Side-chain swaps in a nanobody directed at coatomer subunit zeta

The starting design was a nanobody of 121 residues, modelled with its CDR loops and part of its framework lying against the strands of its target, coatomer subunit zeta from flowering plants. Every structure and outcome described here was computed, and none was measured.

The target sequence: MLLAVLFANSEGNILVERFNGVPAEERLHWRSFLVKLGSENLKGVKNEELLVACHKSVYIVYTKLGDVSIYVVGKDEYDELSCK

The starting design: QVQLVETGGGLVQPGGSLRLSCTASGYTSDDYDDNWVRQAPGKGLEWLSGIFWEDGETYYVDSVKGRFTISRDNAKNTLYLQMNSLQPDDTAVYFCARLVFDSDDGVRLYWGQGTQVTVSS

Predicted complex (target, then binder):
């Protein structure tokens, strides 16, 4: 199930955010966490490469799309995600 | 597999208009986001606009907001970018990109081959 899609520019500013079923009080923490995750791991990543992380039983798929970073947050229908 | 083919590029004078098309073929879920990205000569890729799968909400980078309009015709599997008030610095190769969300195969990113837009007097 898709929980969030975020696009951030190279400065870490959010250009696009969509949340599905995420309480408003949690969204700031998600924005900050995702931007930091990308800043740490997307250096030198080519636009064809997708990275996957697991965090609190959700999967996060993230990559570069041009000069922006994109983050897709999803939840498996099972209790635990299979991180690849 | 999704294949994307861009068309509609060409030479246009400053102030002119052009409509780009991106036709998708192959298997696709109902859950995807479509995007336009461009690359000017000697520069990196620049994201311009996106249209999202659930409700068709559209997003634009500030430099094209008000001049470019993204739209989609689901019956034709075709994404459009209407470009108005074109200026020389809009000269670039324009790519469409599709982000597909698949419960079995995960998230996948597909690119078209690009179409050249040249804005020059």
């Amino acid at each position: 199930m898709l929980l969030a899609v975020l696009f951030a520019n190279s400065e870490g500013n959010i250009l696009v955010e969509r949340f599905n079923g995420v309480p408003a009080e949690e969204r700031l923490h998600w924005r900050s966490f995702l931007v930091k995750l990308g800043s740490e791991n997307l250096k030198g990543v080519k636009n064809e490469e997708l990275l996957v992380a697991c965090h609190k039983s959700v999967y996060i798929v993230y990559t570069k799309l041009g000069d922006v970073s994109i983050y897709v947050v999803g939840k498996d229908e099972y209790d635990e995600l299979s991180c690849k | 597999q999704v294949q994307l083919v861009e068309t509609g590029g060409g030479l246009v004078q400053p102030g002119g208009s052009l409509r780009l098309s991106c036709t998708a073929s192959g298997y696709t879920s109902d859950d995807y986001d479509d995007n336009w990205v461009r690359q000017a000569p000697g520069k990196g890729l620049e994201w311009l606009s996106g249209i999202f799968w659930e409700d068709g909400e559209t997003y634009y980078v500030d430099s094209v907001k008000g001049r470019f309009t993204i739209s989609r015709d689901n019956a034709k599997n075709t994404l459009y970018l209407q470009m108005n008030s074109l200026q020389p610095d809009d000269t670039a190769v324009y790519f469409c990109a599709r982000l597909v969300f698949d419960s079995d195969d995960g998230v996948r990113l597909y690119w078209g081959q690009g179409t050249q837009v040249t804005v020059s007097s």

Residues are numbered sequentially along each chain, without an antibody numbering scheme. At the start, the binder's N35, V37, W47, L109 and W111 gathered around target L65, while framework residues L45 and W47 made hydrogen bonds to target D67. In CDR2, F52 lay against target V16 and R18, and E54, D55 and E57 formed salt bridges with that arginine. From CDR3, L99, F101 and V107 covered a hydrophobic surface made of target L2, V61, I70 and V72.

The first candidate combined N35M in CDR1 with L109F in CDR3, and it came out behind the starting design in the prediction. Position 35 traded target L65 for F7, while F109 kept L65 and added target E48. Binder W47 lost both its contact with L65 and its hydrogen bond to D67. Either swap could have been responsible, and neither was kept.

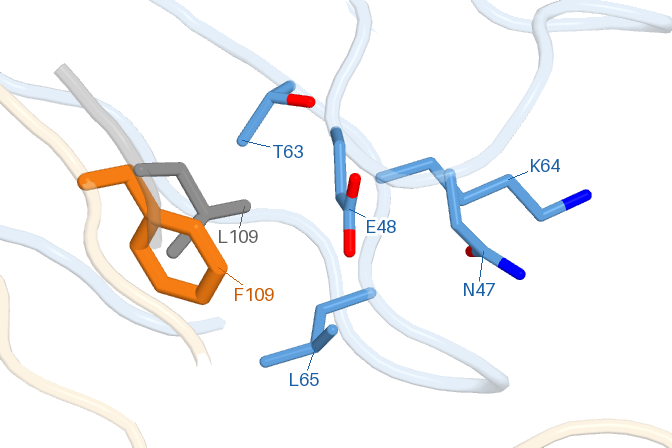
L109F beside target E48 and L65, with the old side chain in gray, the new one in orange and target residues in blue. Each close-up shows one of several predicted models, with close polar atoms joined by dashes; the discussion ignores those that don't recur across predictions.

The swap W53S, in CDR2, was predicted to be advantageous. Neither tryptophan nor serine made steady contact with the target, but the neighboring F52 now reached target V5. Removing a bulky ring may have let that phenylalanine settle more fully against the strands. This candidate became the best design so far.

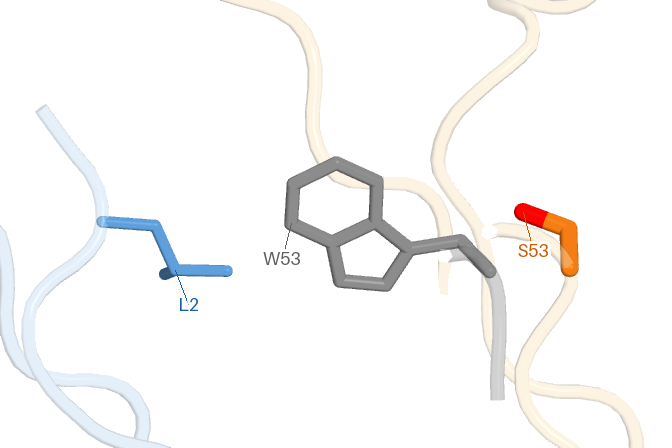
W53S, shown with target L2.

With D55N, also in CDR2, the design was expected to be a weaker binder. Aspartate had formed a salt bridge with target R18, whereas asparagine only grazed it, and binder L99 also lost target I70. The two side chains are close in size, which suggests that the charge mattered. D55 stayed.

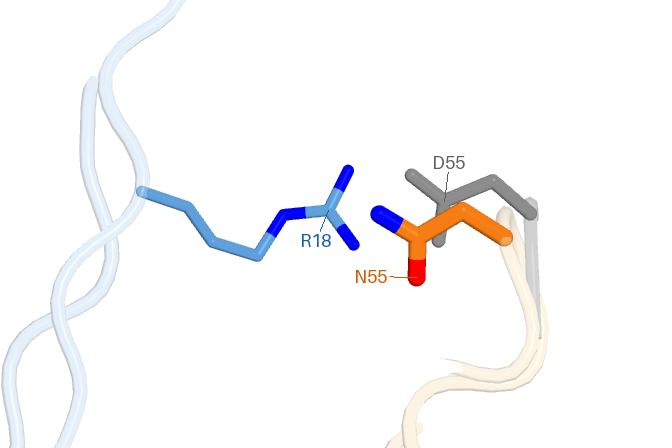
D55N next to target R18.

V107Y, in CDR3, came out behind in the prediction. Tyrosine kept the valine's contacts with target V61 and V72, and it added packing and a hydrogen bond with the target's Y59. Those extra contacts did not explain the result, although a large ring may be harder to accommodate here. The valine was retained.

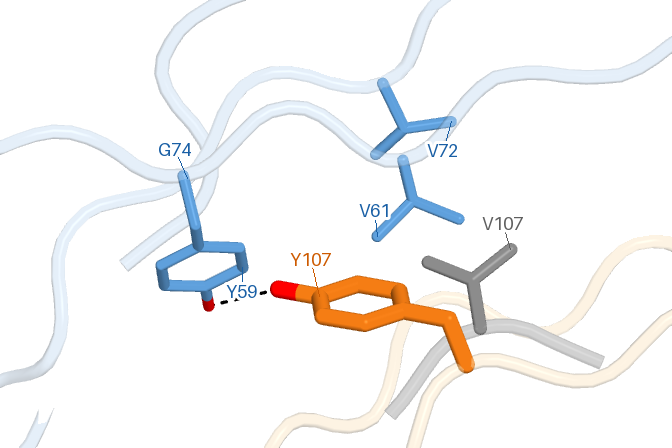
V107Y among target Y59, V61 and V72.

The candidate carrying N35F was expected to be a much weaker binder and was set aside. Phenylalanine held on to target L65 and reached F7, and CDR2 gained contacts with target F7 and L15. However, binder W47 lost target V16 and L65 along with its hydrogen bond to D67. The ring seems to have made its gains at the expense of the framework tryptophan.

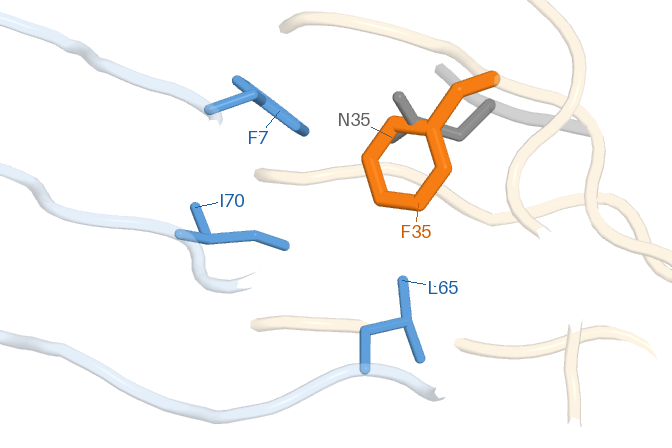
N35F with target F7, L65 and I70.

In CDR2, F52D was predicted to be severely damaging. Phenylalanine had rested on target V5, V16 and R18, and with aspartate the binder could no longer be placed reliably. An acid might look attractive near an arginine, but it would probably be a poor partner for the two valines. F52 remained.

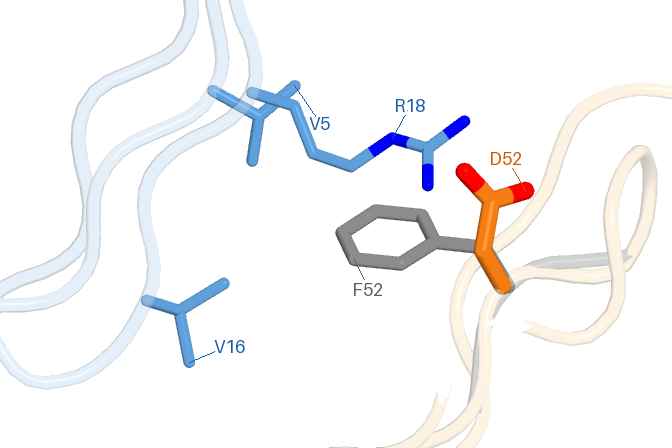
F52D laid onto the earlier design's pose, near target V5, V16 and R18.

The swap N35T fell far behind the best design so far in the prediction. Threonine touched target F7 in place of L65. Although binder W111 gained target E48, W47 lost target L65, L99 lost target I70 and F101 lost target V5. Threonine is small, so bulk alone was unlikely to explain the sensitivity of this position, and asparagine was kept.

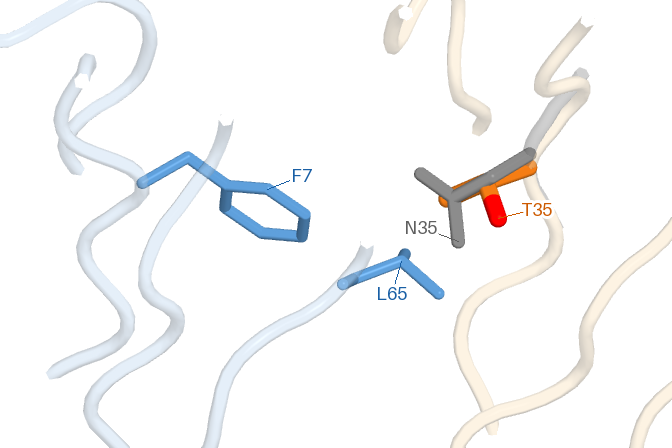
N35T beside target F7 and L65.

F52Y gave a candidate expected to bind far more weakly. Tyrosine adds only a hydroxyl to the ring that had covered target V5, V16 and R18, yet no dependable arrangement of the complex emerged. There may have been neither room nor a hydrogen-bond partner for that polar tip. The swap was dropped.

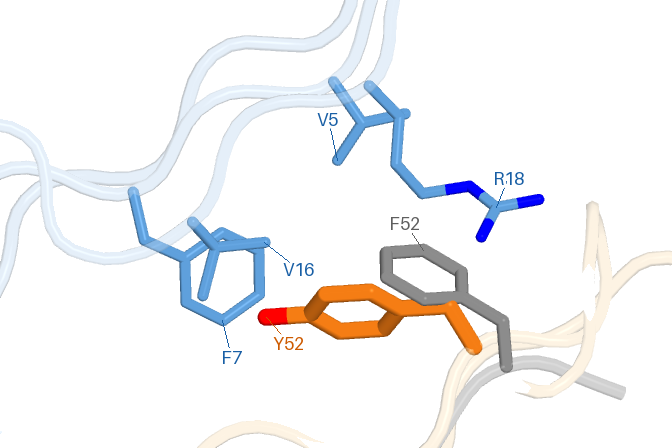
F52Y superimposed on the earlier design's pose, with target V5, F7, V16 and R18.

In CDR3, L99W was predicted to do heavy damage and was not kept. Leucine had sat against target I70, amid the hydrophobic surface. With tryptophan, the binder's position was too uncertain to assign contacts, plausibly because the large, rigid ring could not fit the space the leucine had filled.

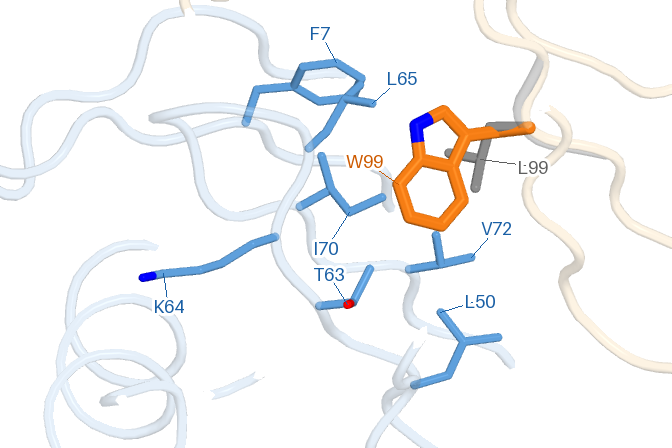
L99W placed on the earlier design's pose, among target F7, L50, L65, I70 and V72.

The next candidate paired Y59F in CDR2 with S103D in CDR3, and it came out ahead in the prediction. Binder F59 kept the tyrosine's contact with target V16 and added R18. Serine 103 had only brushed target D76, and the aspartate had no steady partner. Elsewhere, binder W111 lost target N47. This comparison alone could not divide the credit, and both swaps joined W53S in the best design so far.

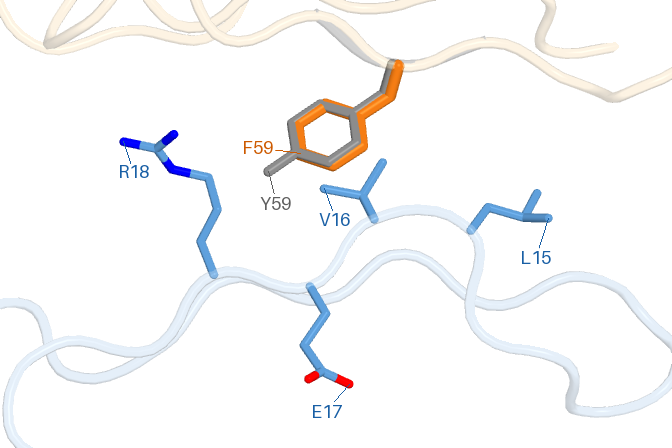
Y59F alongside target L15, V16, E17 and R18.

The reverse swap, F59Y, with D103 left in place, was expected to weaken binding. Tyrosine touched target V16 but no longer R18, while binder W111 regained target N47 and L99 lost target I70. This isolated position 59 and suggested that the less polar ring was useful in this background, so F59 stayed.

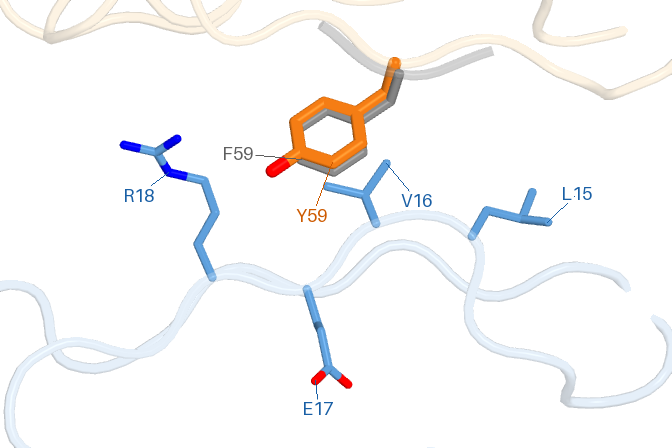
F59Y near target V16 and R18.

Together, F52Y and V107L came out far behind in the prediction. The original residues had covered target V5, V16 and R18 from CDR2 and target V61 and V72 from CDR3, but the variant had no trustworthy placement. Since F52Y had done much the same alone, little could be learned about leucine at 107. Neither swap was carried forward.

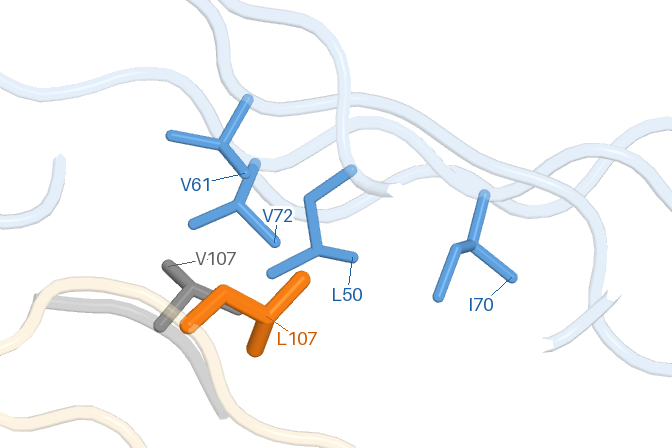
V107L overlaid on the earlier design's pose, with target L50, V61, I70 and V72.

In CDR1, D33Y was predicted to be damaging. Aspartate had made only glancing contact with target F7, and tyrosine lay against target L2 and V5 instead. Binder W111 picked up target N47, but L99 lost target I70. The ring may have disturbed the nearby CDR3 packing, and it was not adopted.

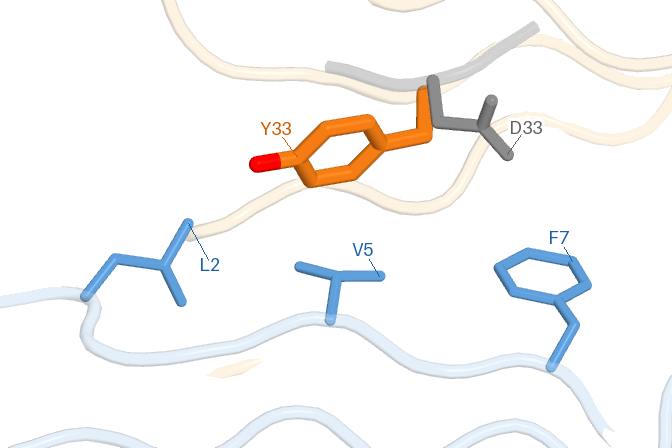
D33Y with target L2, V5 and F7.

At the same position, D33M produced what was expected to be a stronger binder. Where aspartate had scarcely reached target F7, methionine packed against both F7 and V16, and binder N35 gained F7 as well. A flexible, nonpolar chain probably suited this patch better than either a charge or a rigid ring. M33 became part of the best design so far.

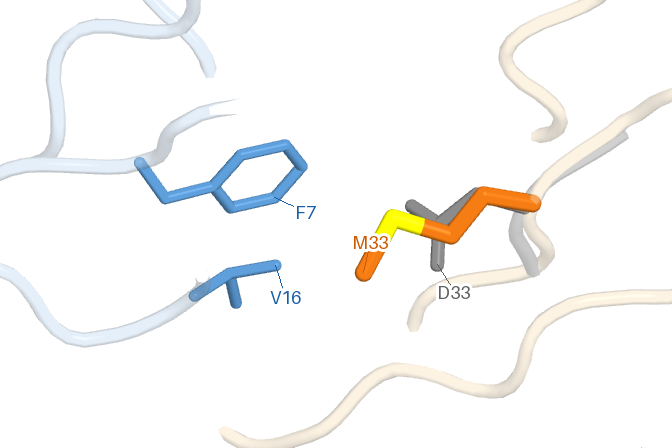
D33M beside target F7 and V16.

F59Y was then tried in the design containing M33, where it was predicted to be tolerated, with about the same standing. Both rings touched only target V16, since phenylalanine no longer had the contact with R18 that had set it apart. The preference at this position apparently depended on its surroundings. F59 was left in place.

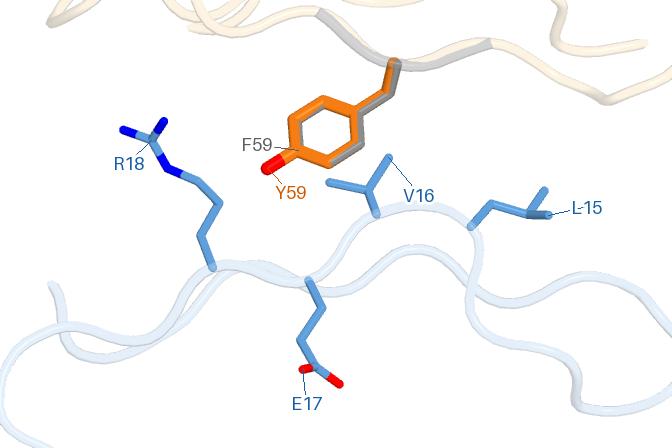
F59Y along the target stretch from L15 to R18.

A candidate with D31M in CDR1 and F52Q in CDR2 came out behind in the prediction and was discarded. Position 31 merely skimmed target L2 with either side chain. Glutamine at 52 kept target R18 but gave up V5 and V16. That lost hydrophobic packing was the likelier cause, though the swaps were not tested separately.

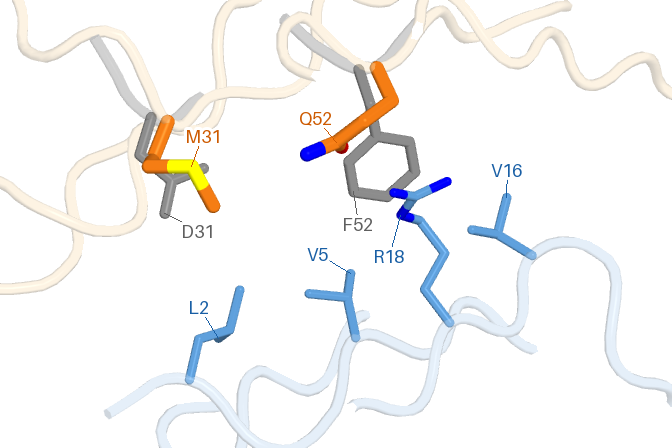
F52Q and D31M with target L2, V5, V16 and R18.

With F101K in CDR3, predicted binding weakened sharply. Phenylalanine had spanned target L2, V5 and V72, whereas lysine hardly reached L2, and binder L99 lost target I70 too. A slender, charged chain was presumably a poor substitute for a broad ring on this nonpolar surface. F101 was retained.

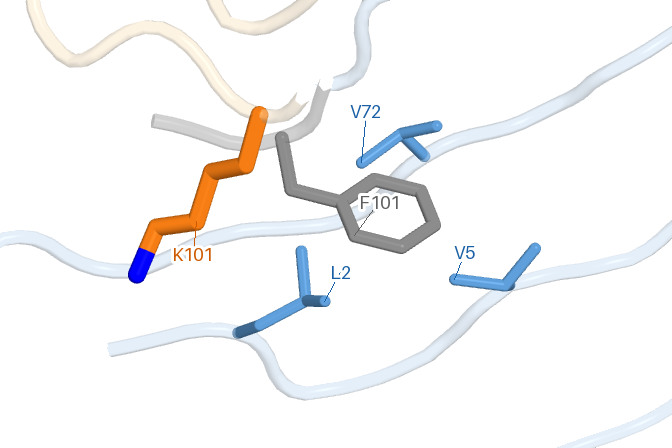
F101K among target L2, V5 and V72.

The CDR1 pair M33V and N35L was predicted to be highly damaging. The shorter valine lost the methionine's hold on target F7 and V16, while leucine at 35 kept F7 but lost target L65. Binder W47 also came away from L65, and L99 from target F7 and I70. The blame could not be apportioned, and both swaps were rejected.

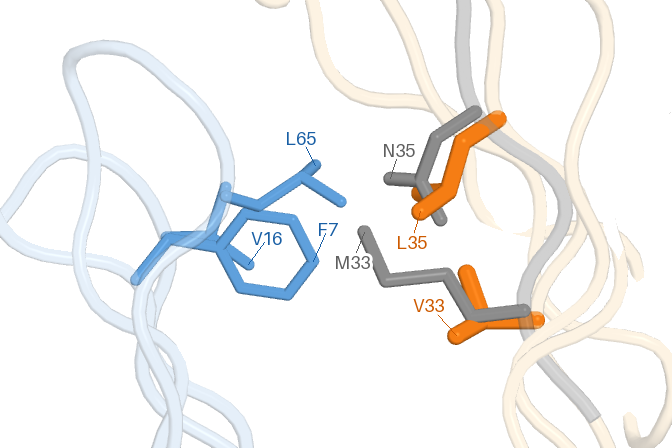
N35L and M33V near target F7, V16 and L65.

V107T came out about level with the best design so far in the prediction. Threonine has nearly the shape of valine, and it preserved the contacts with target V61 and V72. Binder D103 also gained a hydrogen bond to the backbone of target M1, with no evident benefit. A compact shape seemed to matter more here than strict hydrophobicity, and V107 stayed.

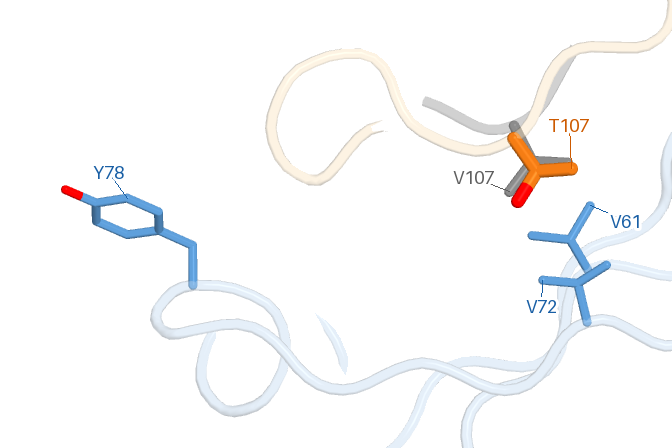
V107T with target V61, V72 and Y78.

The best design overall therefore carried D33M, W53S, Y59F and S103D. It came out far ahead of the starting design in the prediction, and its interface was modelled with confidence.

The final design: QVQLVETGGGLVQPGGSLRLSCTASGYTSDDYMDNWVRQAPGKGLEWLSGIFSEDGETFYVDSVKGRFTISRDNAKNTLYLQMNSLQPDDTAVYFCARLVFDDDDGVRLYWGQGTQVTVSS

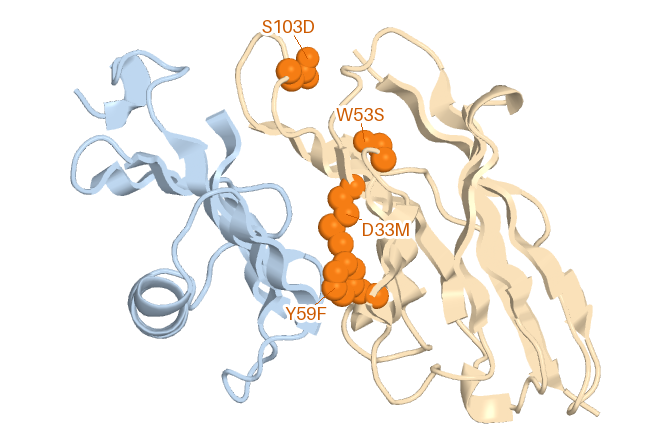
The whole final complex, with the target in pale blue, the binder in pale orange and the side chains that differ from the start as orange spheres.

The predictions favored a binder that covered this target's hydrophobic strands with closely fitting nonpolar side chains. That meant methionine at 33 for target F7 and V16, phenylalanine at 52 for target V5, V16 and R18, leucine at 99 for target F7, I70 and V72, and phenylalanine at 101 for target L2, V5 and V72. Compact valine or threonine served at 107. In CDR2, serine was preferred to tryptophan at 53, phenylalanine matched or bettered tyrosine at 59, and the acids at 54, 55 and 57 paired with target R18.

Around target L65 and D67, the favored designs preserved the contacts made by binder N35, V37, L45, W47, L109 and W111. Every candidate that replaced N35 lost the contact between W47 and target L65 and fell behind. The predictions also argued against larger rings at 99 and 107, tyrosine at 33, polar or charged replacements at 52, lysine at 101 and loss of the charge at 55. On this surface, a new contact was most promising when it left the neighboring packing intact.